# Designing a minibinder for a Peptidase M15C domain-containing protein

Target, Peptidase M15C domain-containing protein: MYTLSQTSLDKLKGVHPNLVNFLKELILISPWDFKITAGVRTAAEQNLEYQKGRTLPGIKVTKVDGYKQKSNHQTKFDGLGYAADIGVLVKEKVIEKVKENGKEVEKEIEKTVYKGSWKDFHYYQDIYDTAKKAGLLEKYGIEWGGNCWKSFKDAPHWQIKGADKVAFK

Starting binder: QPLTPEERFRRALIEAFEEARAAGLLDDPSPAGRAAAGRKIYDLLWDADVSFPHLGGNPLKDEREDYLDFFEWAADRLRRILQ

Predicted structure:
Amino acid sequence: MYTLSQTSLDKLKGVHPNLVNFLKELILISPWDFKITAGVRTAAEQNLEYQKGRTLPGIKVTKVDGYKQKSNHQTKFDGLGYAADIGVLVKEKVIEKVKENGKEVEKEIEKTVYKGSWKDFHYYQDIYDTAKKAGLLEKYGIEWGGNCWKSFKDAPHWQIKGADKVAFK
Amino acid sequence: QPLTPEERFRRALIEAFEEARAAGLLDDPSPAGRAAAGRKIYDLLWDADVSFPHLGGNPLKDEREDYLDFFEWAADRLRRILQ
């Protein structure tokens, strides 16, 4: 049984309450633990994401610059953000070399591993399938970025259904 | 008739590997070479605006590790397409 950490709850400040309540309920039944990696973004914050893999180091992560095109993470007419991103966390047993009594030994330790590789899409699909089967998508009016077929499938991304049609300020 | 999103992705992936090969980026089998190829292929798919999985990058990895992971995934997908 998983719950959202205080750090995750803090990242949800200003996010639409239906999306916040959806995530709080979803994690209780989720097959995988997750954290909130993004909630509300300013135009400048969205632009910094846009610049990754363009003018800044990293890979490209968005097609939305924050100014000419605005993201559903940016506040709408009502002052709320209509999107939030998650990142899946899995506890894995790994072998690490540690010093014990001055000697290097190998020990099996448990580490929390962030699942962000292209091979890890299935974790996010599992969470979506769980939310759908439990009726939470309909209950809160939520849609998932991994269902996009006209652009890349944005597995971390969750938003209020119809967010694209909600006016910005 | 128009291509399905999966057909568009498959074509774009084949073309991206052909471009990387033509640029000599597939000649170096080291992790650095594969990461460089991965970067080129990723950018080509991104510019082609095709539907493929995206996880927003791994914040615990530097960009070279991300591109290497992408390359390994993309190469596996290409092998499946060409079977």
């Amino acid at each position: 049984m998983y719950t959202l950490s205080q750090t995750s709850l803090d990242k949800l400040k200003g996010v639409h309450p239906n999306l916040v309540n959806f995530l709080k309920e979803l994690i209780l039944i989720s097959p995988w633990d997750f954290k909130i990696t993004a909630g509300v973004r300013t135009a400048a914050e969205q632009n910094l994401e846009y610049q990754k893999g363009r003018t800044l180091p990293g890979i490209k992560v968005t097609k939305v610059d924050g100014y000419k095109q605005k993201s559903n993470h940016q506040t709408k007419f009502d002052g709320l953000g209509y999107a939030a991103d998650i990142g899946v966390l899995v506890k894995e047993k790994v072998i690490e070399k540690v010093k014990e009594n001055g000697k290097e030994v190998e020990k099996e330790i448990e580490k929390t591993v962030y699942k962000g590789s292209w091979k890890d899409f299935h974790y996010y699909q599992d969470i979506y399938d769980t939310a759908k089967k439990a009726g939470l998508l309909e209950k809160y009016g939520i849609e998932w970025g991994g269902n996009c077929w006209k652009s890349f499938k944005d597995a971390p991304h969750w938003q209020i259904k119809g967010a694209d049609k909600v006016a910005f300020k | 008739q128009p291509l399905t999103p999966e057909e568009r992705f498959r074509r774009a992936l084949i073309e991206a590997f052909e471009e990387a090969r033509a640029a000599g980026l597939l000649d170096d089998p080291s992790p650095a070479g594969r990461a460089a190829a991965g970067r080129k292929i990723y950018d080509l798919l991104w510019d082609a605006d095709v539907s493929f999985p995206h996880l927003g990058g791994n914040p615990l990895k530097d960009e070279r590790e991300d591109y290497l992971d992408f390359f390994e995934w993309a190469a596996d997908r290409l092998r499946r397409i060409l079977q």

All structures here are modeled, and every effect on binding is an estimate that no experiment has tested.

## The second helix and the loop after it

True or false: would W46F cost the binder some predicted binding? False; it gains, and this mutant becomes the working design. Like tryptophan, Phe46 in the binder's second helix lies against the target's Lys60, Val61, Thr62, Lys63 and Phe152, and its backbone adds a hydrogen bond to Lys63. Binder Asp43 loses a salt bridge, but binder Val50 and Phe52 gain contact with target Phe152. The smaller ring may let the adjoining loop settle closer.

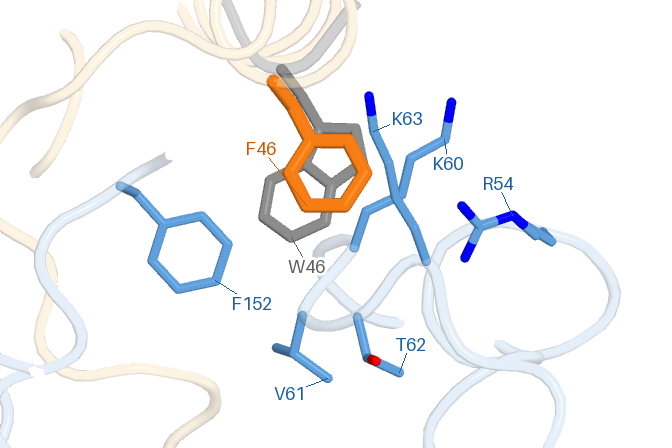
W46F beside target Lys60, Val61, Thr62, Lys63 and Phe152, with the old side chain gray, the new one orange and target residues blue. Dashes in these pictures mark polar contacts in a single prediction; a bond that most other predictions lack is treated as absent in the text.

Does F46Y/D47Q/F52L/H54F strengthen predicted binding? No, it gets much weaker. Positions 46, 52 and 54 all stop packing against the target's Phe152, and neutral Gln47 gives up a salt bridge to target Lys60. Uncovering that aromatic ring is a plausible cause, though no single replacement can be blamed.

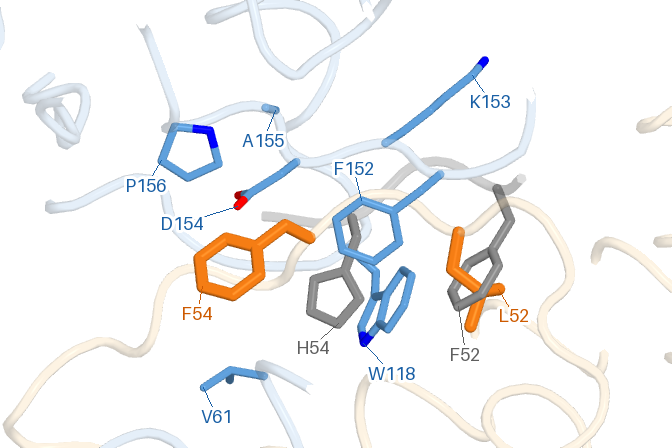
H54F and F52L near target Trp118, Phe152, Lys153 and Asp154.

Does F46Y/L55H/L60M/D66P make this a weaker binder in the model? Yes, far weaker, and the binder shifts on the target. Tyr46 hydrogen-bonds to the target's backbone but leaves its Val61 and Phe152. In the loop, polar His55 loses leucine's contacts with target Gly116, Ser117, Asp120 and Tyr124. Proline may also strain the binder's third helix.

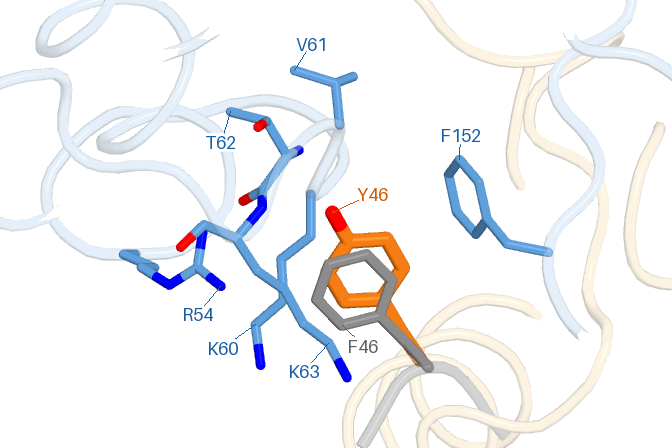
F46Y near target Val61, Thr62, Lys63 and Phe152.

True or false: is L55W/N58L/K61N/W73L expected to cost binding? True, a great deal, and again the binder moves. Trp55 only grazes the target's Trp118 and Phe121, perhaps being too bulky for leucine's place. Leu58 ends up on a different stretch of the target, and binder Phe52 loses its backbone hydrogen bond to target Lys153.

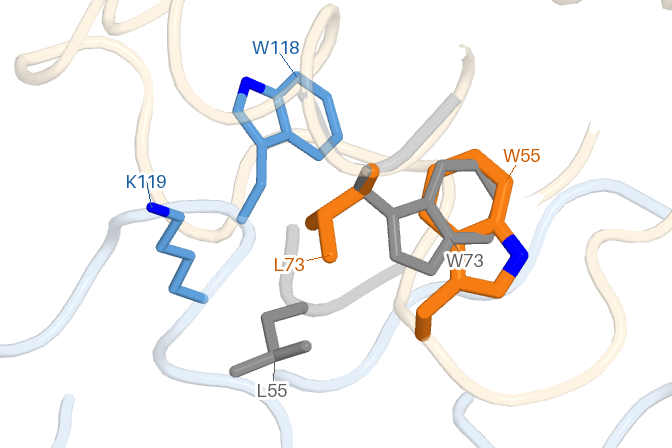
L55W and W73L near target Trp118 and Lys119, with the old binder laid onto the new pose.

## Around the target's Phe152

Does F52T strengthen modeled binding? No, it weakens it sharply. Thr52 keeps the backbone hydrogen bond to the target's Lys153 but no longer packs against its Phe152, and binder Val50 loses its bond to that residue too. This lone replacement suggests that backbone pairing needs a large nonpolar side chain to support it.

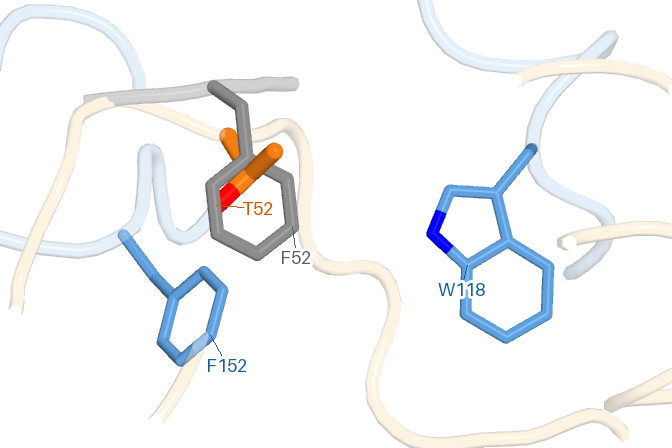
F52T near target Trp118 and Phe152.

Does F46N/D47G/K61T/Y67Q weaken predicted binding? Yes, severely, and the binder cannot be placed reliably, so its new contacts are unknown. The mutant removes the rings at 46 and 67, the latter resting on target Ile59, along with the charge that pairs with target Lys60. Small or polar substitutes probably cover this stretch poorly.

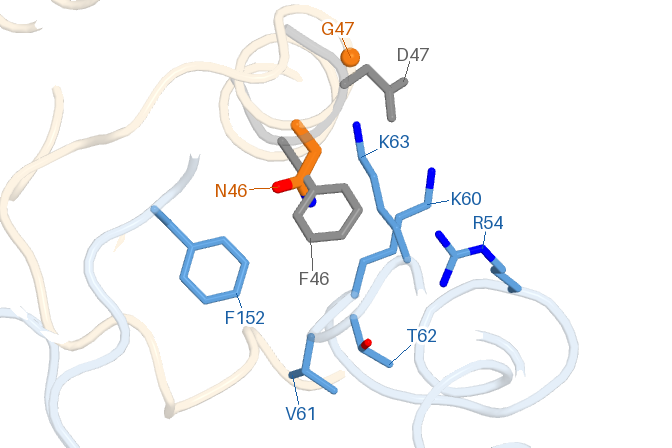
F46N and D47G near target Lys60, Val61 and Lys63, with the mutant laid onto the working design's pose.

True or false: would D47E/F52M/Y67F/D69N lose binding in the prediction? True, by a wide margin. Yet Glu47 still pairs with the target's Lys60, Met52 still meets its Phe152, and Phe67 stays on its Ile59. Binder Pro5, Val50 and Ser51 lose contacts along the target's Cys148 to Phe152 loop, but these changes hardly explain so large a drop.

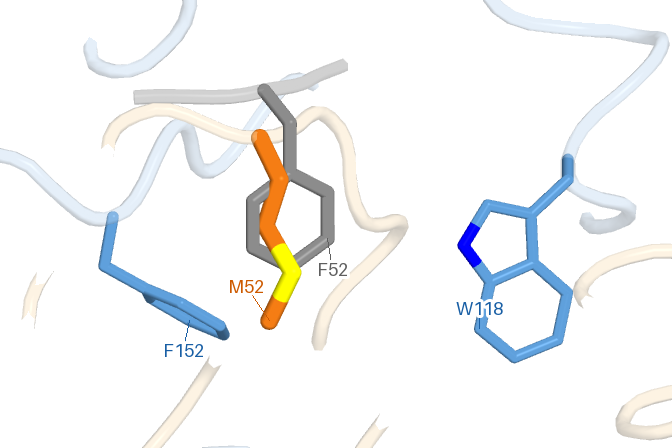
F52M beside target Trp118 and Phe152.

Does P5D/H54I/L60G/K61L strengthen predicted binding? Yes, and these replacements all enter the working design. Ile54 keeps histidine's backbone hydrogen bonds to the target's Lys153 and Ala155 and its contact with Phe152, while trading Trp118 for Val61. A branched, nonpolar side chain plausibly suits that spot, though the credit cannot be divided. Asp5 stays on target Trp149, Gly60 gives up target Tyr114, and Leu61 remains marginal.

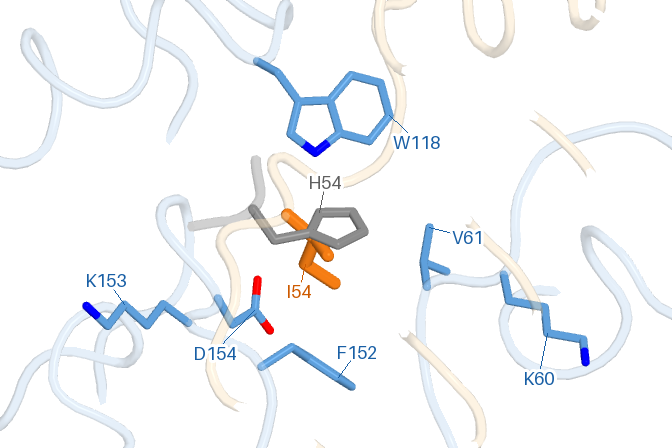
H54I among target Val61, Trp118, Phe152 and Lys153.

## The target's lysines and Trp118

Does D5M/D49N/S51A/F70H make the binder weaker in the model? Yes, much weaker. Asn49 reduces a salt bridge with the target's Lys63 to a neutral hydrogen bond, and Ala51 lacks the hydroxyl that bound the backbone of target Cys148. His70 still meets target Trp118, but binder Phe46 and Phe52 both leave target Phe152. The polar contacts may help hold the loop in position.

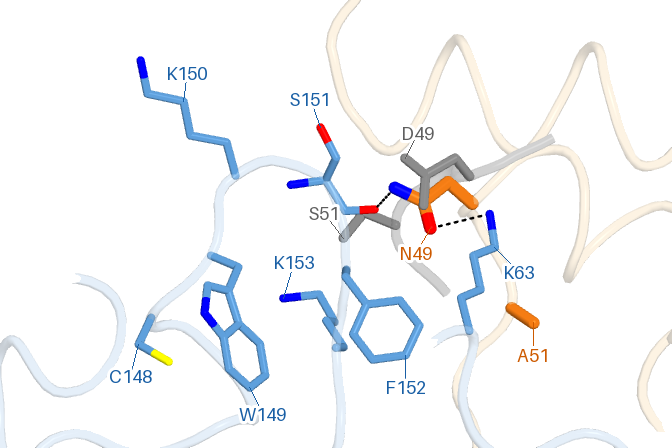
D49N and S51A near target Lys63, Cys148 and Ser151.

True or false: is Y42F/P53F/L55M/F70L predicted to cost binding? True, and heavily. Without its hydroxyl, Phe42 loses the hydrogen bond to the backbone of target Lys60, and it also leaves target Trp118. Phe53 packs against that tryptophan but loses the backbone hydrogen bond that proline made to it. Met55 and Leu70 keep broadly similar contacts, so the lost bonds are the more visible suspects.

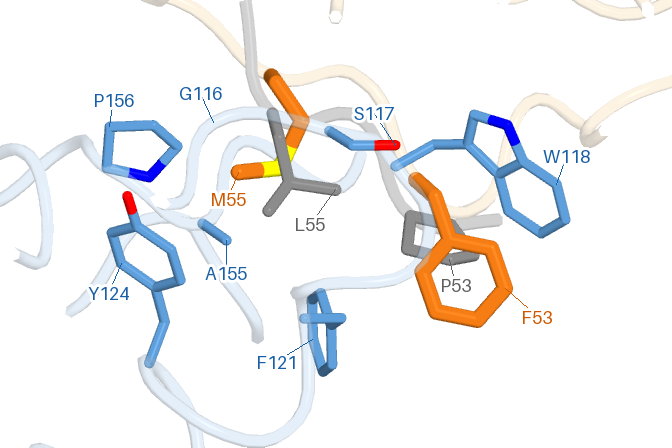
L55M and P53F near target Trp118, Phe121 and Tyr124.

Does D5Y/D49F/S51G/F52R strengthen computed binding? No, it falls steeply. Arg52 gains a salt bridge with the target's Asp154, but Phe49 cannot pair with its Lys63, and Gly51 makes no lasting contact. Binder Phe46 also leaves target Phe152. The new charge pair apparently cannot offset these losses.

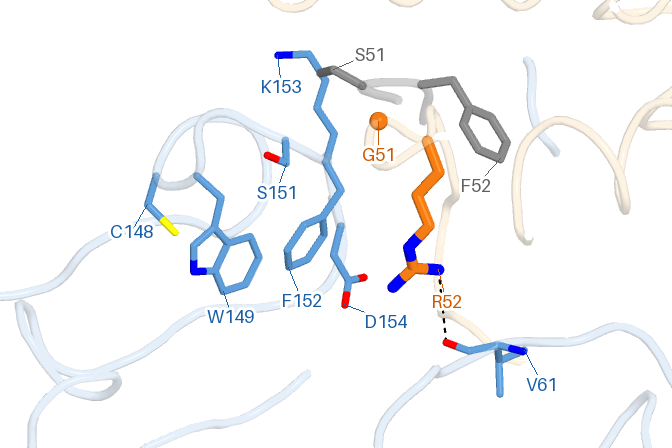
F52R and S51G near target Cys148, Phe152 and Asp154.

Does Y42E/P53W/L55R/D69L leave a weaker binder in the prediction? Yes, far weaker, with no trustworthy placement on the target. All the replaced residues touched target Trp118. Putting charges at 42 and 55 and a bulky ring at 53 probably disrupts this largely nonpolar patch.

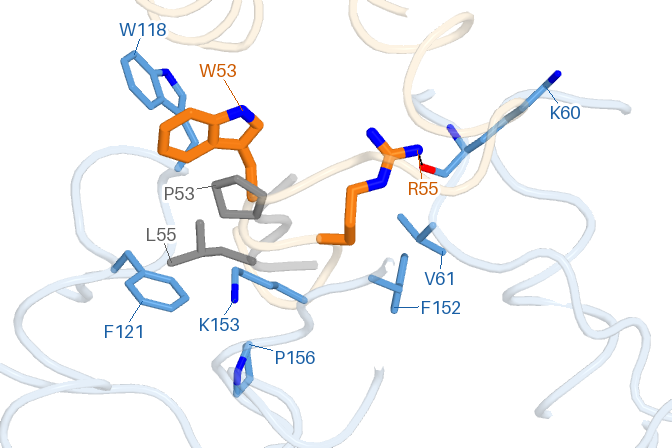
L55R and P53W near target Trp118, Phe121 and Phe152.

True or false: would R8K/N58Q/E63A/F70Y reduce modeled binding? True, greatly. The longer Gln58 moves to the target's Tyr114, giving up asparagine's hydrogen bond to Ser117. Ala63 cannot replace glutamate's bond to the backbone of target Gly58. Tyr70 stays on target Trp118 and position 8 was barely involved, so the lost polar contacts may matter more.

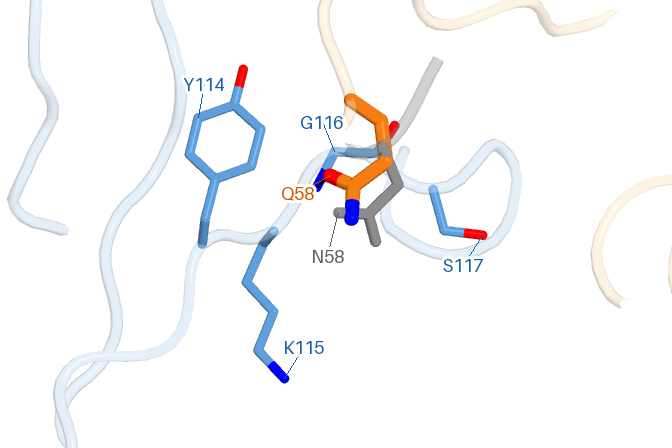
N58Q near target Tyr114, Gly116 and Ser117.

Does F46W/D49N/P53Y/W73I strengthen predicted binding? No, it becomes much weaker. The restored Trp46 touches the same target residues as phenylalanine, and Ile73 still reaches target Trp118. However, Asn49 again forfeits the salt bridge to target Lys63, and Tyr53 loses the backbone bond to Trp118. Proline's rigidity may be what aligns that bond.

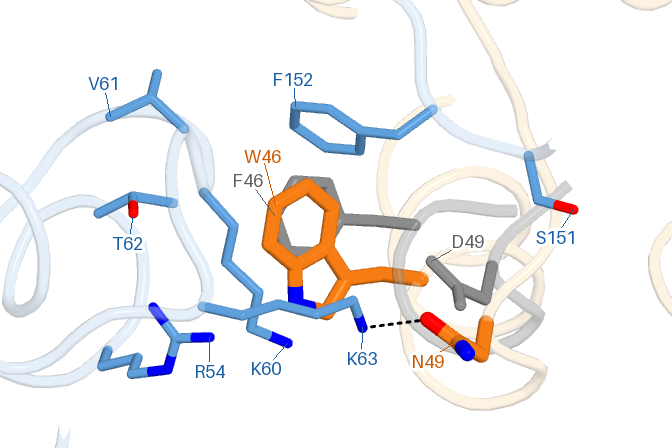
F46W and D49N near target Lys60, Lys63, Ser151 and Phe152.

## The third helix and the loop leading into it

Does D76E make this a weaker binder in the model? No, binding is about the same, and the working design keeps Asp76. Neither acid at this third-helix position makes lasting contact with the target, so the extra length probably has little to act on.

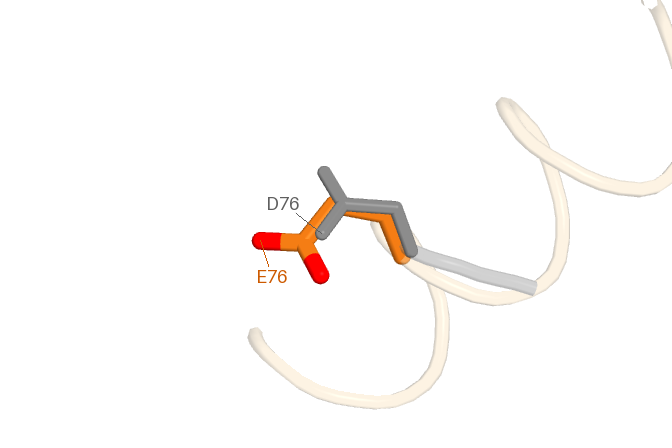
D76E, with no target residue close enough to be drawn.

True or false: is R10N/L55F/D62S/D66Q expected to cost binding? False; it gains binding and becomes the working design. Phe55 keeps most of leucine's contacts, including the target's Trp118 and Tyr124, while exchanging Asp120 for Phe121. A nonpolar ring plausibly fits among these aromatics better than the larger tryptophan or polar histidine. Asn10 and Ser62 stay off the target and Gln66 only brushes it, but they could contribute indirectly.

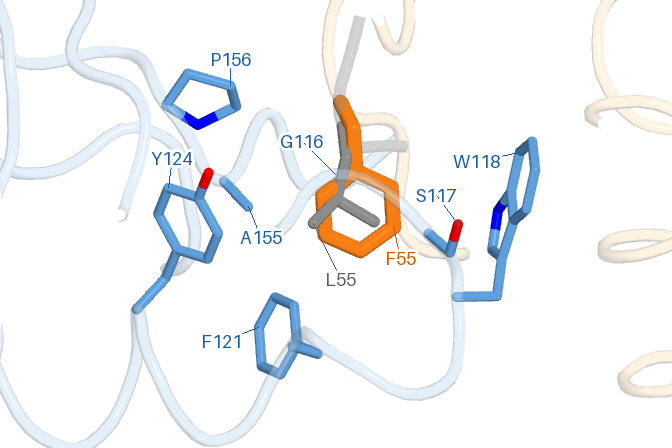
L55F among target Trp118, Phe121, Tyr124 and Ala155.

Does F46Y/G56Q/N58D/E63Q strengthen predicted binding? No, it drops considerably. Tyr46 and Gln56 gain hydrogen bonds to the target's Arg54 and Glu49, respectively. But Tyr46 leaves target Val61, Asp58 loses the bond to target Ser117, and binder Tyr42, Asp43 and Asp47 all lose contacts with target Lys60. The new bonds may come at the price of a poorer fit for the second helix.

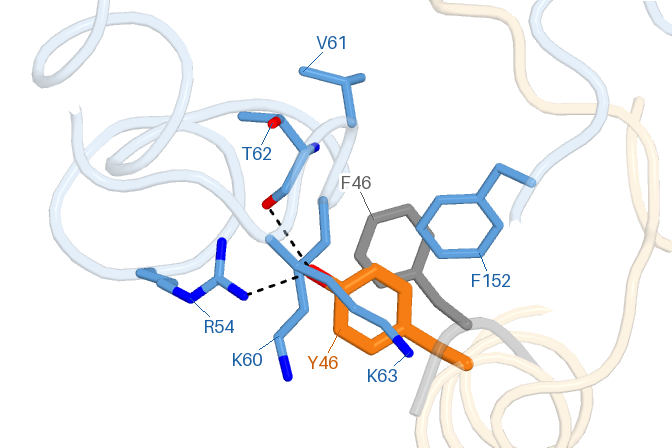
F46Y near target Arg54, Lys60, Val61 and Thr62.

## The whole interface

The best design carries W46F, P5D/H54I/L60G/K61L and R10N/L55F/D62S/D66Q. It is predicted to bind far better than the starting binder, with a confidently modeled interface.

Final binder: QPLTDEERFNRALIEAFEEARAAGLLDDPSPAGRAAAGRKIYDLLFDADVSFPIFGGNPGLSEREQYLDFFEWAADRLRRILQ

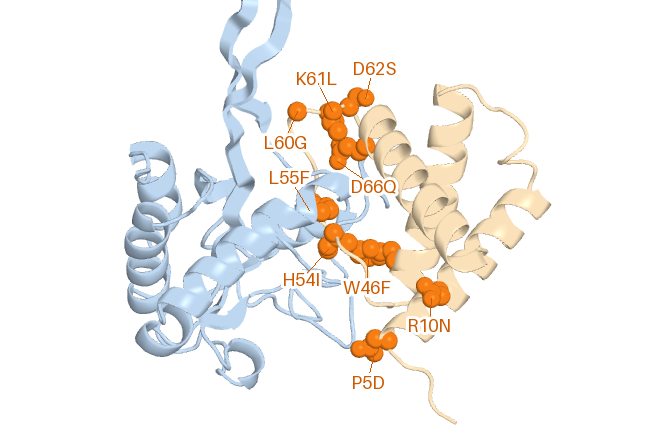
The final complex, with the target pale blue, the binder pale orange and side chains that differ from the start as orange spheres.

The predictions favor a binder loop that pairs its backbone with the target's Lys153 and Ala155, supported by nonpolar side chains. Phe46, Phe52 and Ile54 cover target Phe152, while Tyr42, Pro53, Phe55, Phe70 and Trp73 surround target Trp118. Around this core, they favor acids at 47 and 49 for target Lys60 and Lys63, and hydrogen-bonding side chains at 42, 58 and 63.

They disfavor threonine at 52 and prefer phenylalanine to tryptophan at 46, the preferences that single replacements establish. Evidence from combined replacements also argues against tyrosine at 46, large rings at 53, tryptophan or polar residues at 55, removing the charge at 49, and adding polar contacts at the expense of existing packing.